# Fitting a nanobody to a WYL domain protein

A glutamate sits on a strand of the target, a WYL domain-containing protein from Pseudomonadota, and offers a negative charge among largely nonpolar neighbours. A helix and proline-bearing loops complete the site where our nanobody docks. All structures and changes in binding here are computed, not measured.

Target sequence: MWMDTACDALAQGKVLELQYSGYSRCVEVHAVGISTKGNLVMRVWQIRGGSVSGEAVGWKLMNTDDASGAVILDEGSQAPRPGYKPGDRGMSSIRAEL

Starting nanobody: EVQLVESGGGVVQPGGSLRLSCAASGFTLSEVAMYWYRQAAGIERELIATIFRRGYTYYVDSVKGRFTISRDNSENTMYLQMNSLRAEDTGLYYCARRDYTKPGSYYWGQGTLVTVSS

Numbering is sequential along each chain, with no antibody scheme. The glutamate is target Glu97, which forms salt bridges with Arg53 and Arg54 in the binder's CDR2 loop. That loop also lays Phe52, Tyr56 and Tyr58 against the target's helix, while CDR3 meets the target's loops through Arg98, Tyr100 and Pro103.

Every mutation is in the binder, and each variant is compared with the baseline, the best design so far.

## 1. Arginine in place of Tyr100

Does arginine here weaken or strengthen the predicted grip? It weakens it. The tyrosine rests against target Pro80 and Leu98, a nonpolar surface that probably suits a ring better than a charge. The variant cannot be placed reliably on the target.

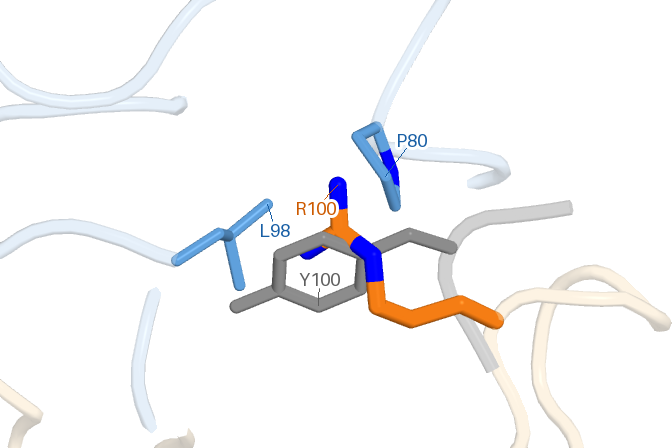
Arginine (new, orange) in place of Tyr100 (old, gray), with target Pro80 and Leu98 in blue. The close-ups each come from a single predicted structure, whose polar contacts are dashed; some don't hold up in repeat predictions, and the text doesn't count them.

## 2. Aspartate in place of Tyr58

Is predicted binding stronger or weaker with aspartate? Weaker. Tyr58 lies against target Asp8 and Ala11 and hydrogen-bonds to Gln12. The variant's docking is uncertain, but a short acid would plausibly cover less helix and repel target Asp8.

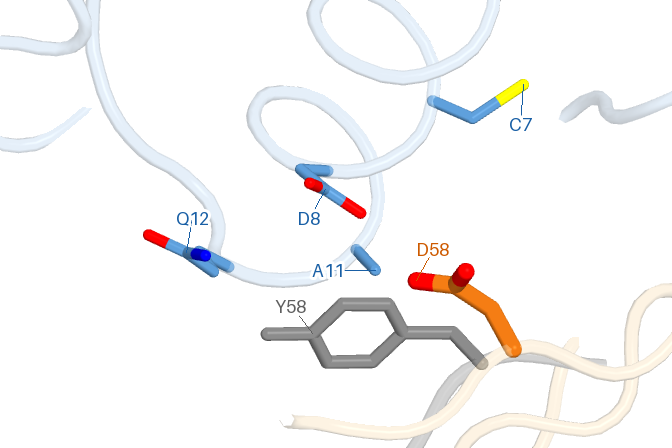
Aspartate in place of Tyr58, with target Asp8, Ala11 and Gln12.

## 3. Leucine in place of Tyr56

Does leucine raise, lower or preserve computed binding? It lowers it. Tyr56 spans the target's helix and strand, touching Cys7, Arg95 and Ala96. A branched side chain may not bridge them as a flat ring does, though no dependable structure emerges to check.

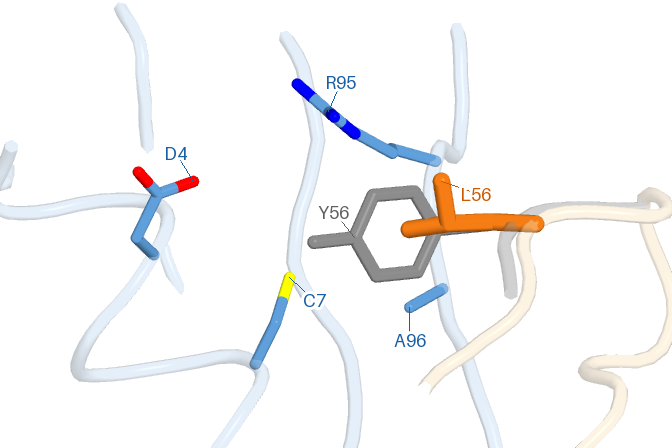
Leucine in place of Tyr56, with target Cys7, Arg95 and Ala96.

## 4. Lysine in place of Gly104

Does lysine loosen or tighten the modelled grip? It loosens it. Gly104 only grazes target Ser77, Gln78 and Ala79, and the variant has no trustworthy placement. The binder's loop may need glycine's small size or flexibility.

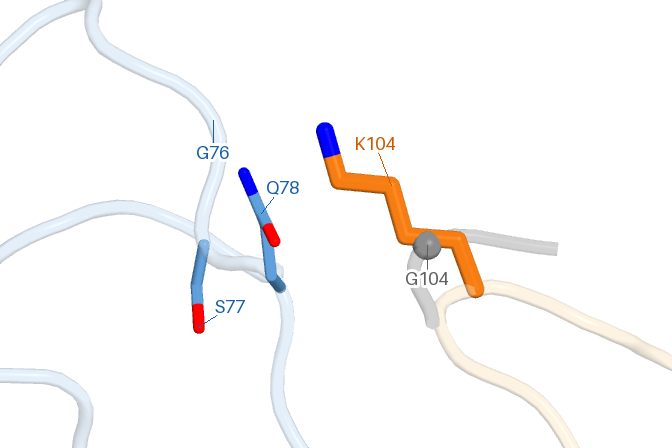
Lysine in place of Gly104, with target Gly76, Ser77 and Gln78.

## 5. Lysine in place of Arg98

Which word fits this variant's predicted binding, stronger or weaker? Stronger. Lysine keeps arginine's hydrogen bond to the backbone of target Ala79 and gives up the contact with target Leu98. Its smaller tip may fit more easily beside the loop. Lys98 joins the baseline.

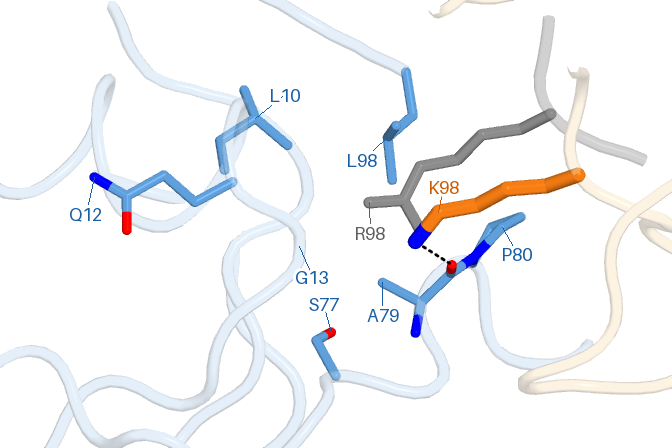
Lysine in place of Arg98, with target Ala79, Pro80 and Leu98.

## 6. Methionine in place of Tyr56

Is modelled binding raised, lowered or preserved by methionine? Lowered. Methionine still reaches target Arg95 and Ala96 but loses Cys7, suggesting that contact with the strand alone cannot replace a ring that also meets the helix.

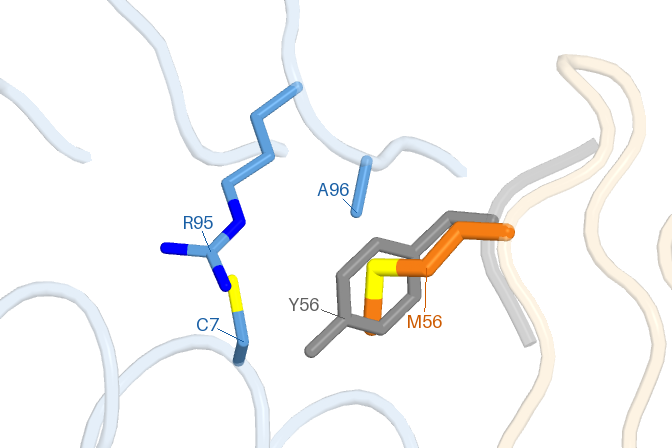
Methionine in place of Tyr56, with target Cys7, Arg95 and Ala96.

## 7. Methionine in place of Tyr100

Does this mutation weaken or strengthen the expected grip? It weakens it. Both the baseline's tyrosine and the methionine touch target Pro80, so the contacts alone do not explain the loss. A rigid ring may stack on proline better than a flexible chain.

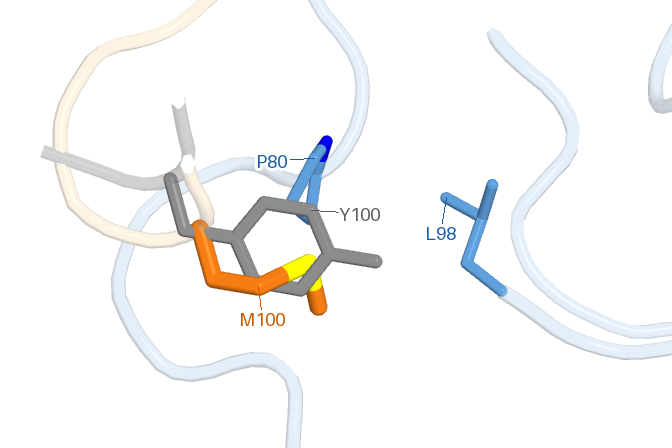
Methionine in place of Tyr100, with target Pro80 and Leu98.

## 8. Aspartate in place of Thr101

Stronger or weaker: how does computed binding come out? Stronger. Neither threonine nor aspartate makes lasting contact with the target, but binder Arg53 gains a hydrogen bond to the backbone of target Leu98. The benefit seems indirect, by an unclear route. Asp101 is carried forward with Lys98.

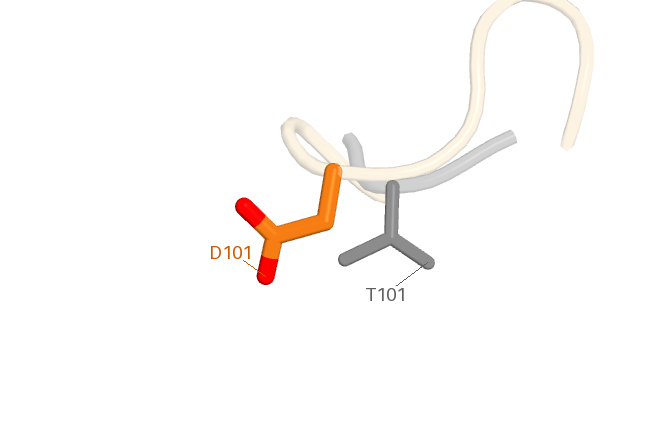
Aspartate in place of Thr101, with no target residue near enough to draw.

## 9. Methionine in place of Arg54

Does methionine raise, lower or preserve predicted binding? It lowers it sharply. Arg54 leans on target Ile94 and pairs with Glu97. Neutral methionine cannot form that salt bridge, a likely cause of the loss, although its own position is unresolved.

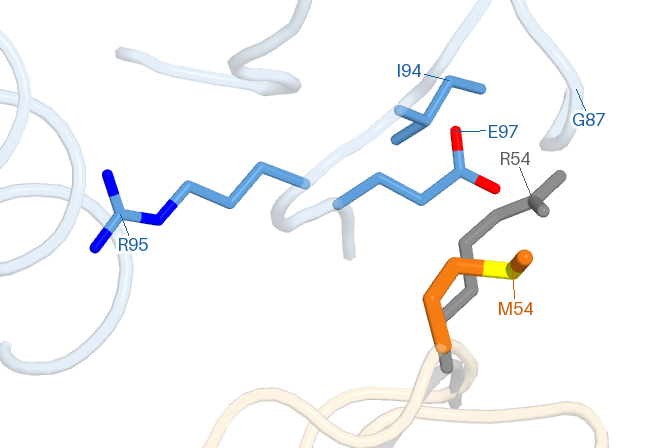
Methionine in place of Arg54, with target Ile94 and Glu97.

## 10. Valine in place of Tyr58

Does valine weaken or strengthen the computed grip? It weakens it greatly. Valine retains target Ala11 but neither touches nor hydrogen-bonds to Gln12, and binder Tyr56 loses contact with target Ala96. Tyrosine's reach and hydrogen bonding probably both matter.

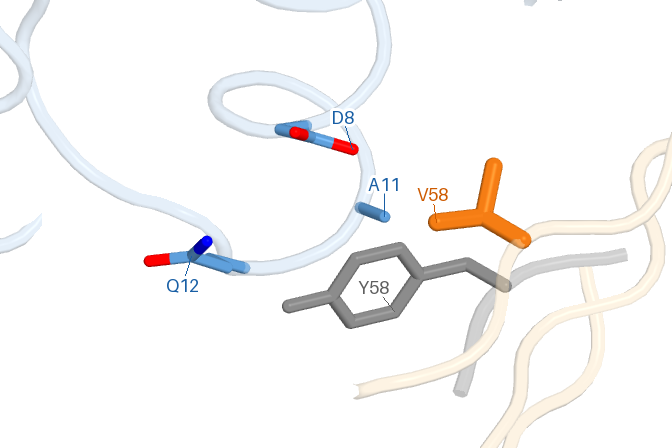
Valine in place of Tyr58, with target Asp8, Ala11 and Gln12.

## 11. Arginine in place of Tyr100, on the current baseline

With Lys98 and Asp101 present, is predicted binding stronger or weaker? Much weaker. The ring that covers target Pro80 and Leu98 is gone, and again no reliable complex emerges. The nonpolar patch still appears to be a poor home for a charge.

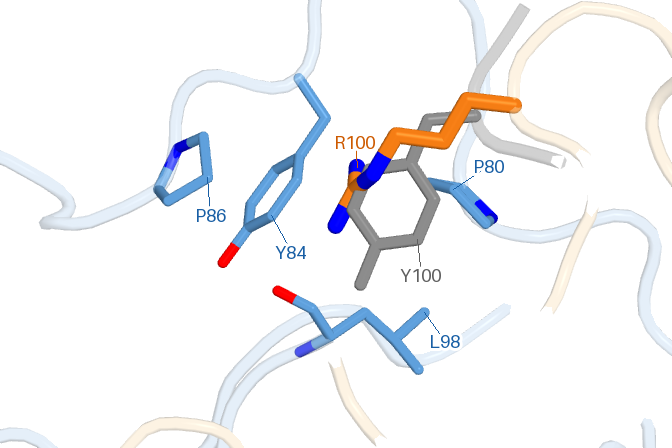
Arginine in place of Tyr100, with target Pro80, Tyr84, Pro86 and Leu98.

## 12. Valine in place of Tyr100

Does valine raise, lower or preserve modelled binding? It lowers it steeply, leaving the docking uncertain. Being nonpolar is apparently not enough: valine is probably too small to cover target Pro80 and Leu98 as tyrosine does.

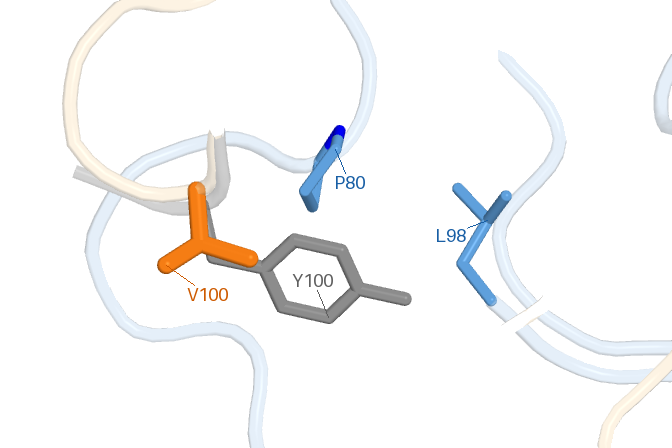
Valine in place of Tyr100, with target Pro80 and Leu98.

## 13. Serine in place of Tyr56

Does serine loosen or tighten the predicted grip? It loosens it. Serine hydrogen-bonds to the backbone of target Arg95 but gives up the ring's packing against Cys7, Arg95 and Ala96. Binder Tyr58 also stops resting on target Gln12. The new bond seems too little to repay the lost surface.

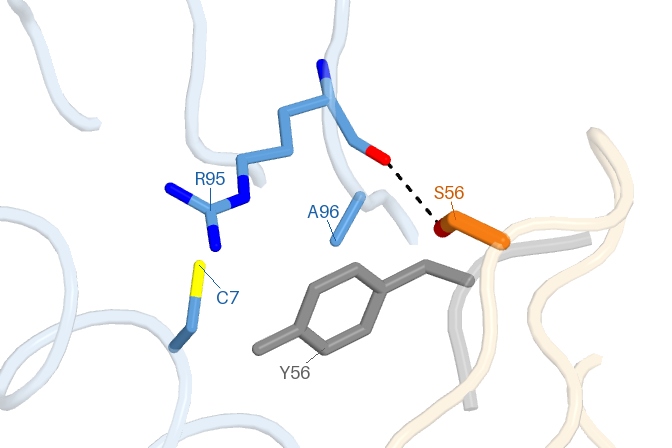
Serine in place of Tyr56, with target Cys7, Arg95 and Ala96.

## 14. Tyrosine in place of Arg54

Is this variant expected to bind more strongly or more weakly? Far more weakly. Arginine's salt bridge to target Glu97 is impossible for tyrosine, and the model is too uncertain to show whether contact with Ile94 survives. As with methionine, the missing charge is the likely cause.

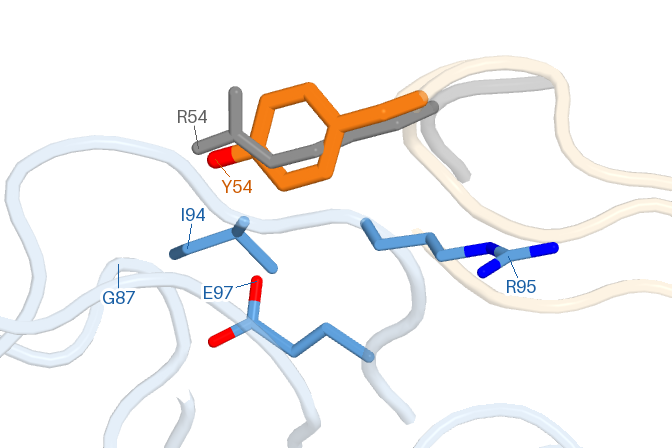
Tyrosine in place of Arg54, with target Ile94 and Glu97.

## 15. Leucine in place of Phe52

Does leucine raise, lower or preserve predicted binding? It raises it greatly. Leucine keeps target Leu10 and Ala11 while letting go of Ala96.

Its neighbours adjust too. Binder Thr50 now meets target Ala11, binder Arg53 settles against target Leu98, and binder Tyr56 trades contact with target Arg95 for a hydrogen bond to Asp8. The smaller side chain plausibly lets the whole loop seat better. Leu52 enters the baseline.

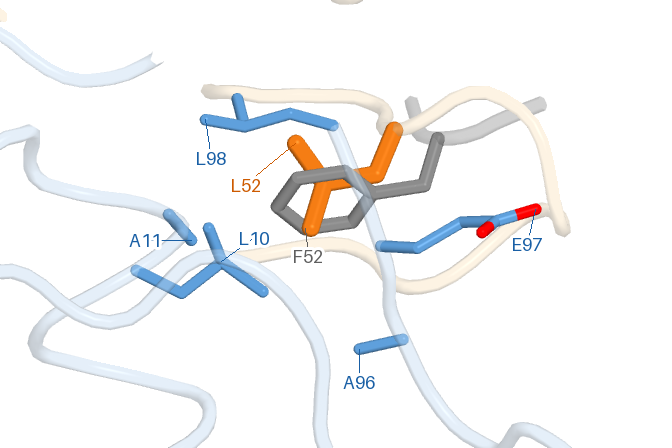
Leucine in place of Phe52, with target Leu10, Ala11 and Ala96.

## 16. Tyrosine in place of Arg54, alongside Leu52

Does tyrosine now weaken or strengthen the modelled grip? It weakens it. Like arginine, it touches target Ile94 and Glu97, but a hydrogen bond replaces the salt bridge. Binder Pro103 gains target Pro82, while binder Tyr58 and Gly104 lose their hydrogen bonds to target Gln12 and Gln78, respectively. The glutamate seems to prefer a charged partner.

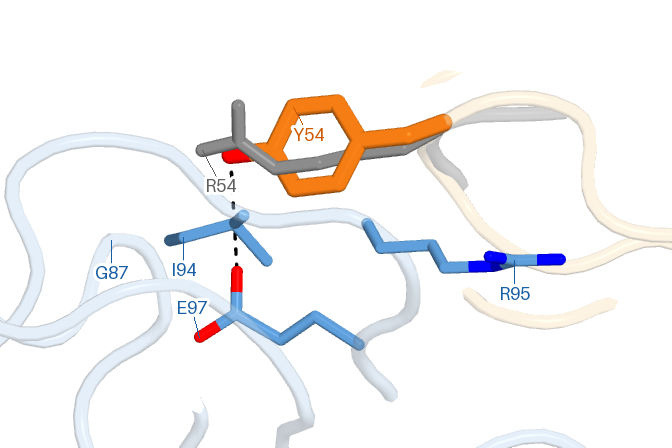
Tyrosine in place of Arg54, with target Gly87, Ile94, Arg95 and Glu97.

## 17. Leucine in place of Asp99

Is computed binding stronger or weaker with leucine? Neither; it is about equal. Both side chains merely brush target Pro80, which may be why such different chemistry matters so little. The baseline keeps Asp99.

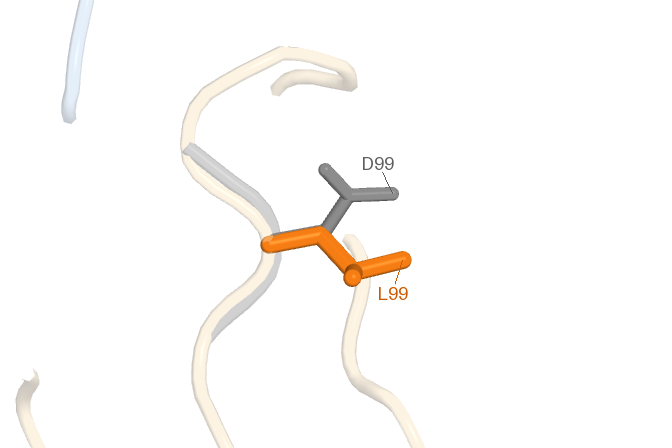
Leucine in place of Asp99, with no target residue close enough to show.

## 18. Isoleucine in place of Lys98

Does isoleucine raise, lower or preserve expected binding? It roughly preserves it. The hydrogen bond to the backbone of target Ala79 disappears, but isoleucine keeps target Pro80 and adds target Leu98. Nonpolar contact appears to offset the lost bond. Lys98 stays.

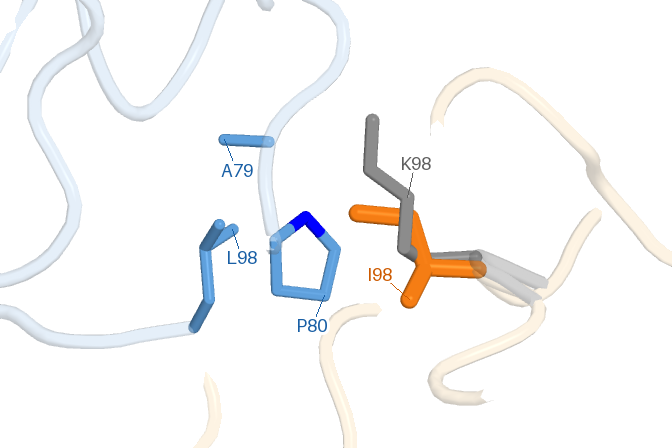
Isoleucine in place of Lys98, with target Ala79, Pro80 and Leu98.

## 19. Arginine in place of Tyr56

Does arginine weaken or strengthen the predicted grip? It weakens it. On the target, it keeps Cys7 and forms a salt bridge with Asp4, but loses Ala11, Ala96 and the hydrogen bond to Asp8. Binder Tyr58 also loses target Asp8, while binder Pro103 gains target Pro82. The new charge pair apparently cannot make up for the ring's fit.

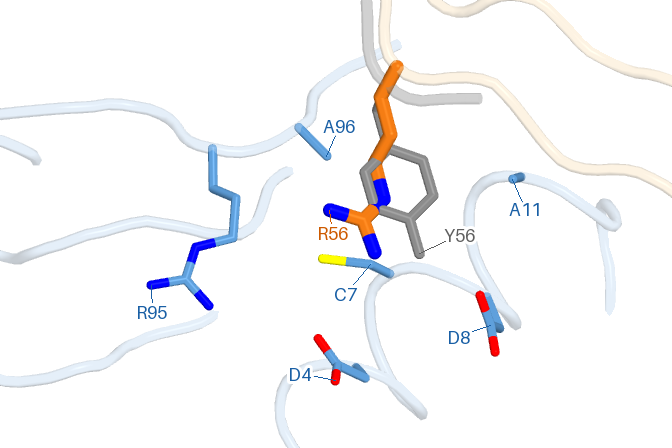
Arginine in place of Tyr56, with target Asp4, Cys7, Asp8, Ala11 and Ala96.

## What this target wants

The best design carries leucine in place of Phe52, lysine in place of Arg98 and aspartate in place of Thr101. It is predicted to bind far better than the starting nanobody, with a confidently modelled interface.

Final sequence: EVQLVESGGGVVQPGGSLRLSCAASGFTLSEVAMYWYRQAAGIERELIATILRRGYTYYVDSVKGRFTISRDNSENTMYLQMNSLRAEDTGLYYCARKDYDKPGSYYWGQGTLVTVSS

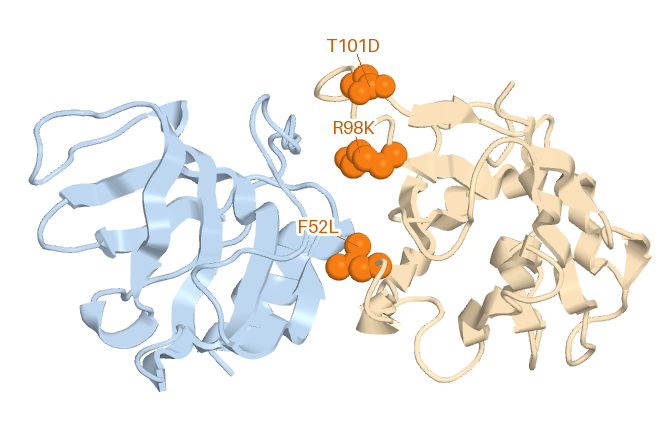
The final complex, with the target pale blue, the binder pale orange and its Leu52, Lys98 and Asp101 side chains as orange spheres.

The predictions favor a positive charge facing target Glu97, supplied by binder Arg54, with Arg53 alongside reaching the backbone of target Leu98. They also favor the binder's tyrosines over every replacement tried: Tyr56 between the target's helix and strand, Tyr58 along target Asp8, Ala11 and Gln12, and Tyr100 over target Pro80 and Leu98. Other aromatic residues remain untested at those positions.

Against target Leu10 and Ala11, the predictions prefer leucine to the bulkier phenylalanine at binder position 52. Binder position 98 does about equally well with lysine's hydrogen bond or isoleucine's packing. At the binder's periphery, position 99 tolerates leucine, and aspartate at 101 helps without steady contact.

The changes to avoid, on these predictions, are neutralizing binder position 54, putting lysine in place of Gly104, whose backbone bonds to that of target Gln78 in the final design, and trading an interface tyrosine for a small, aliphatic or charged side chain, even one that brings a new hydrogen bond or salt bridge.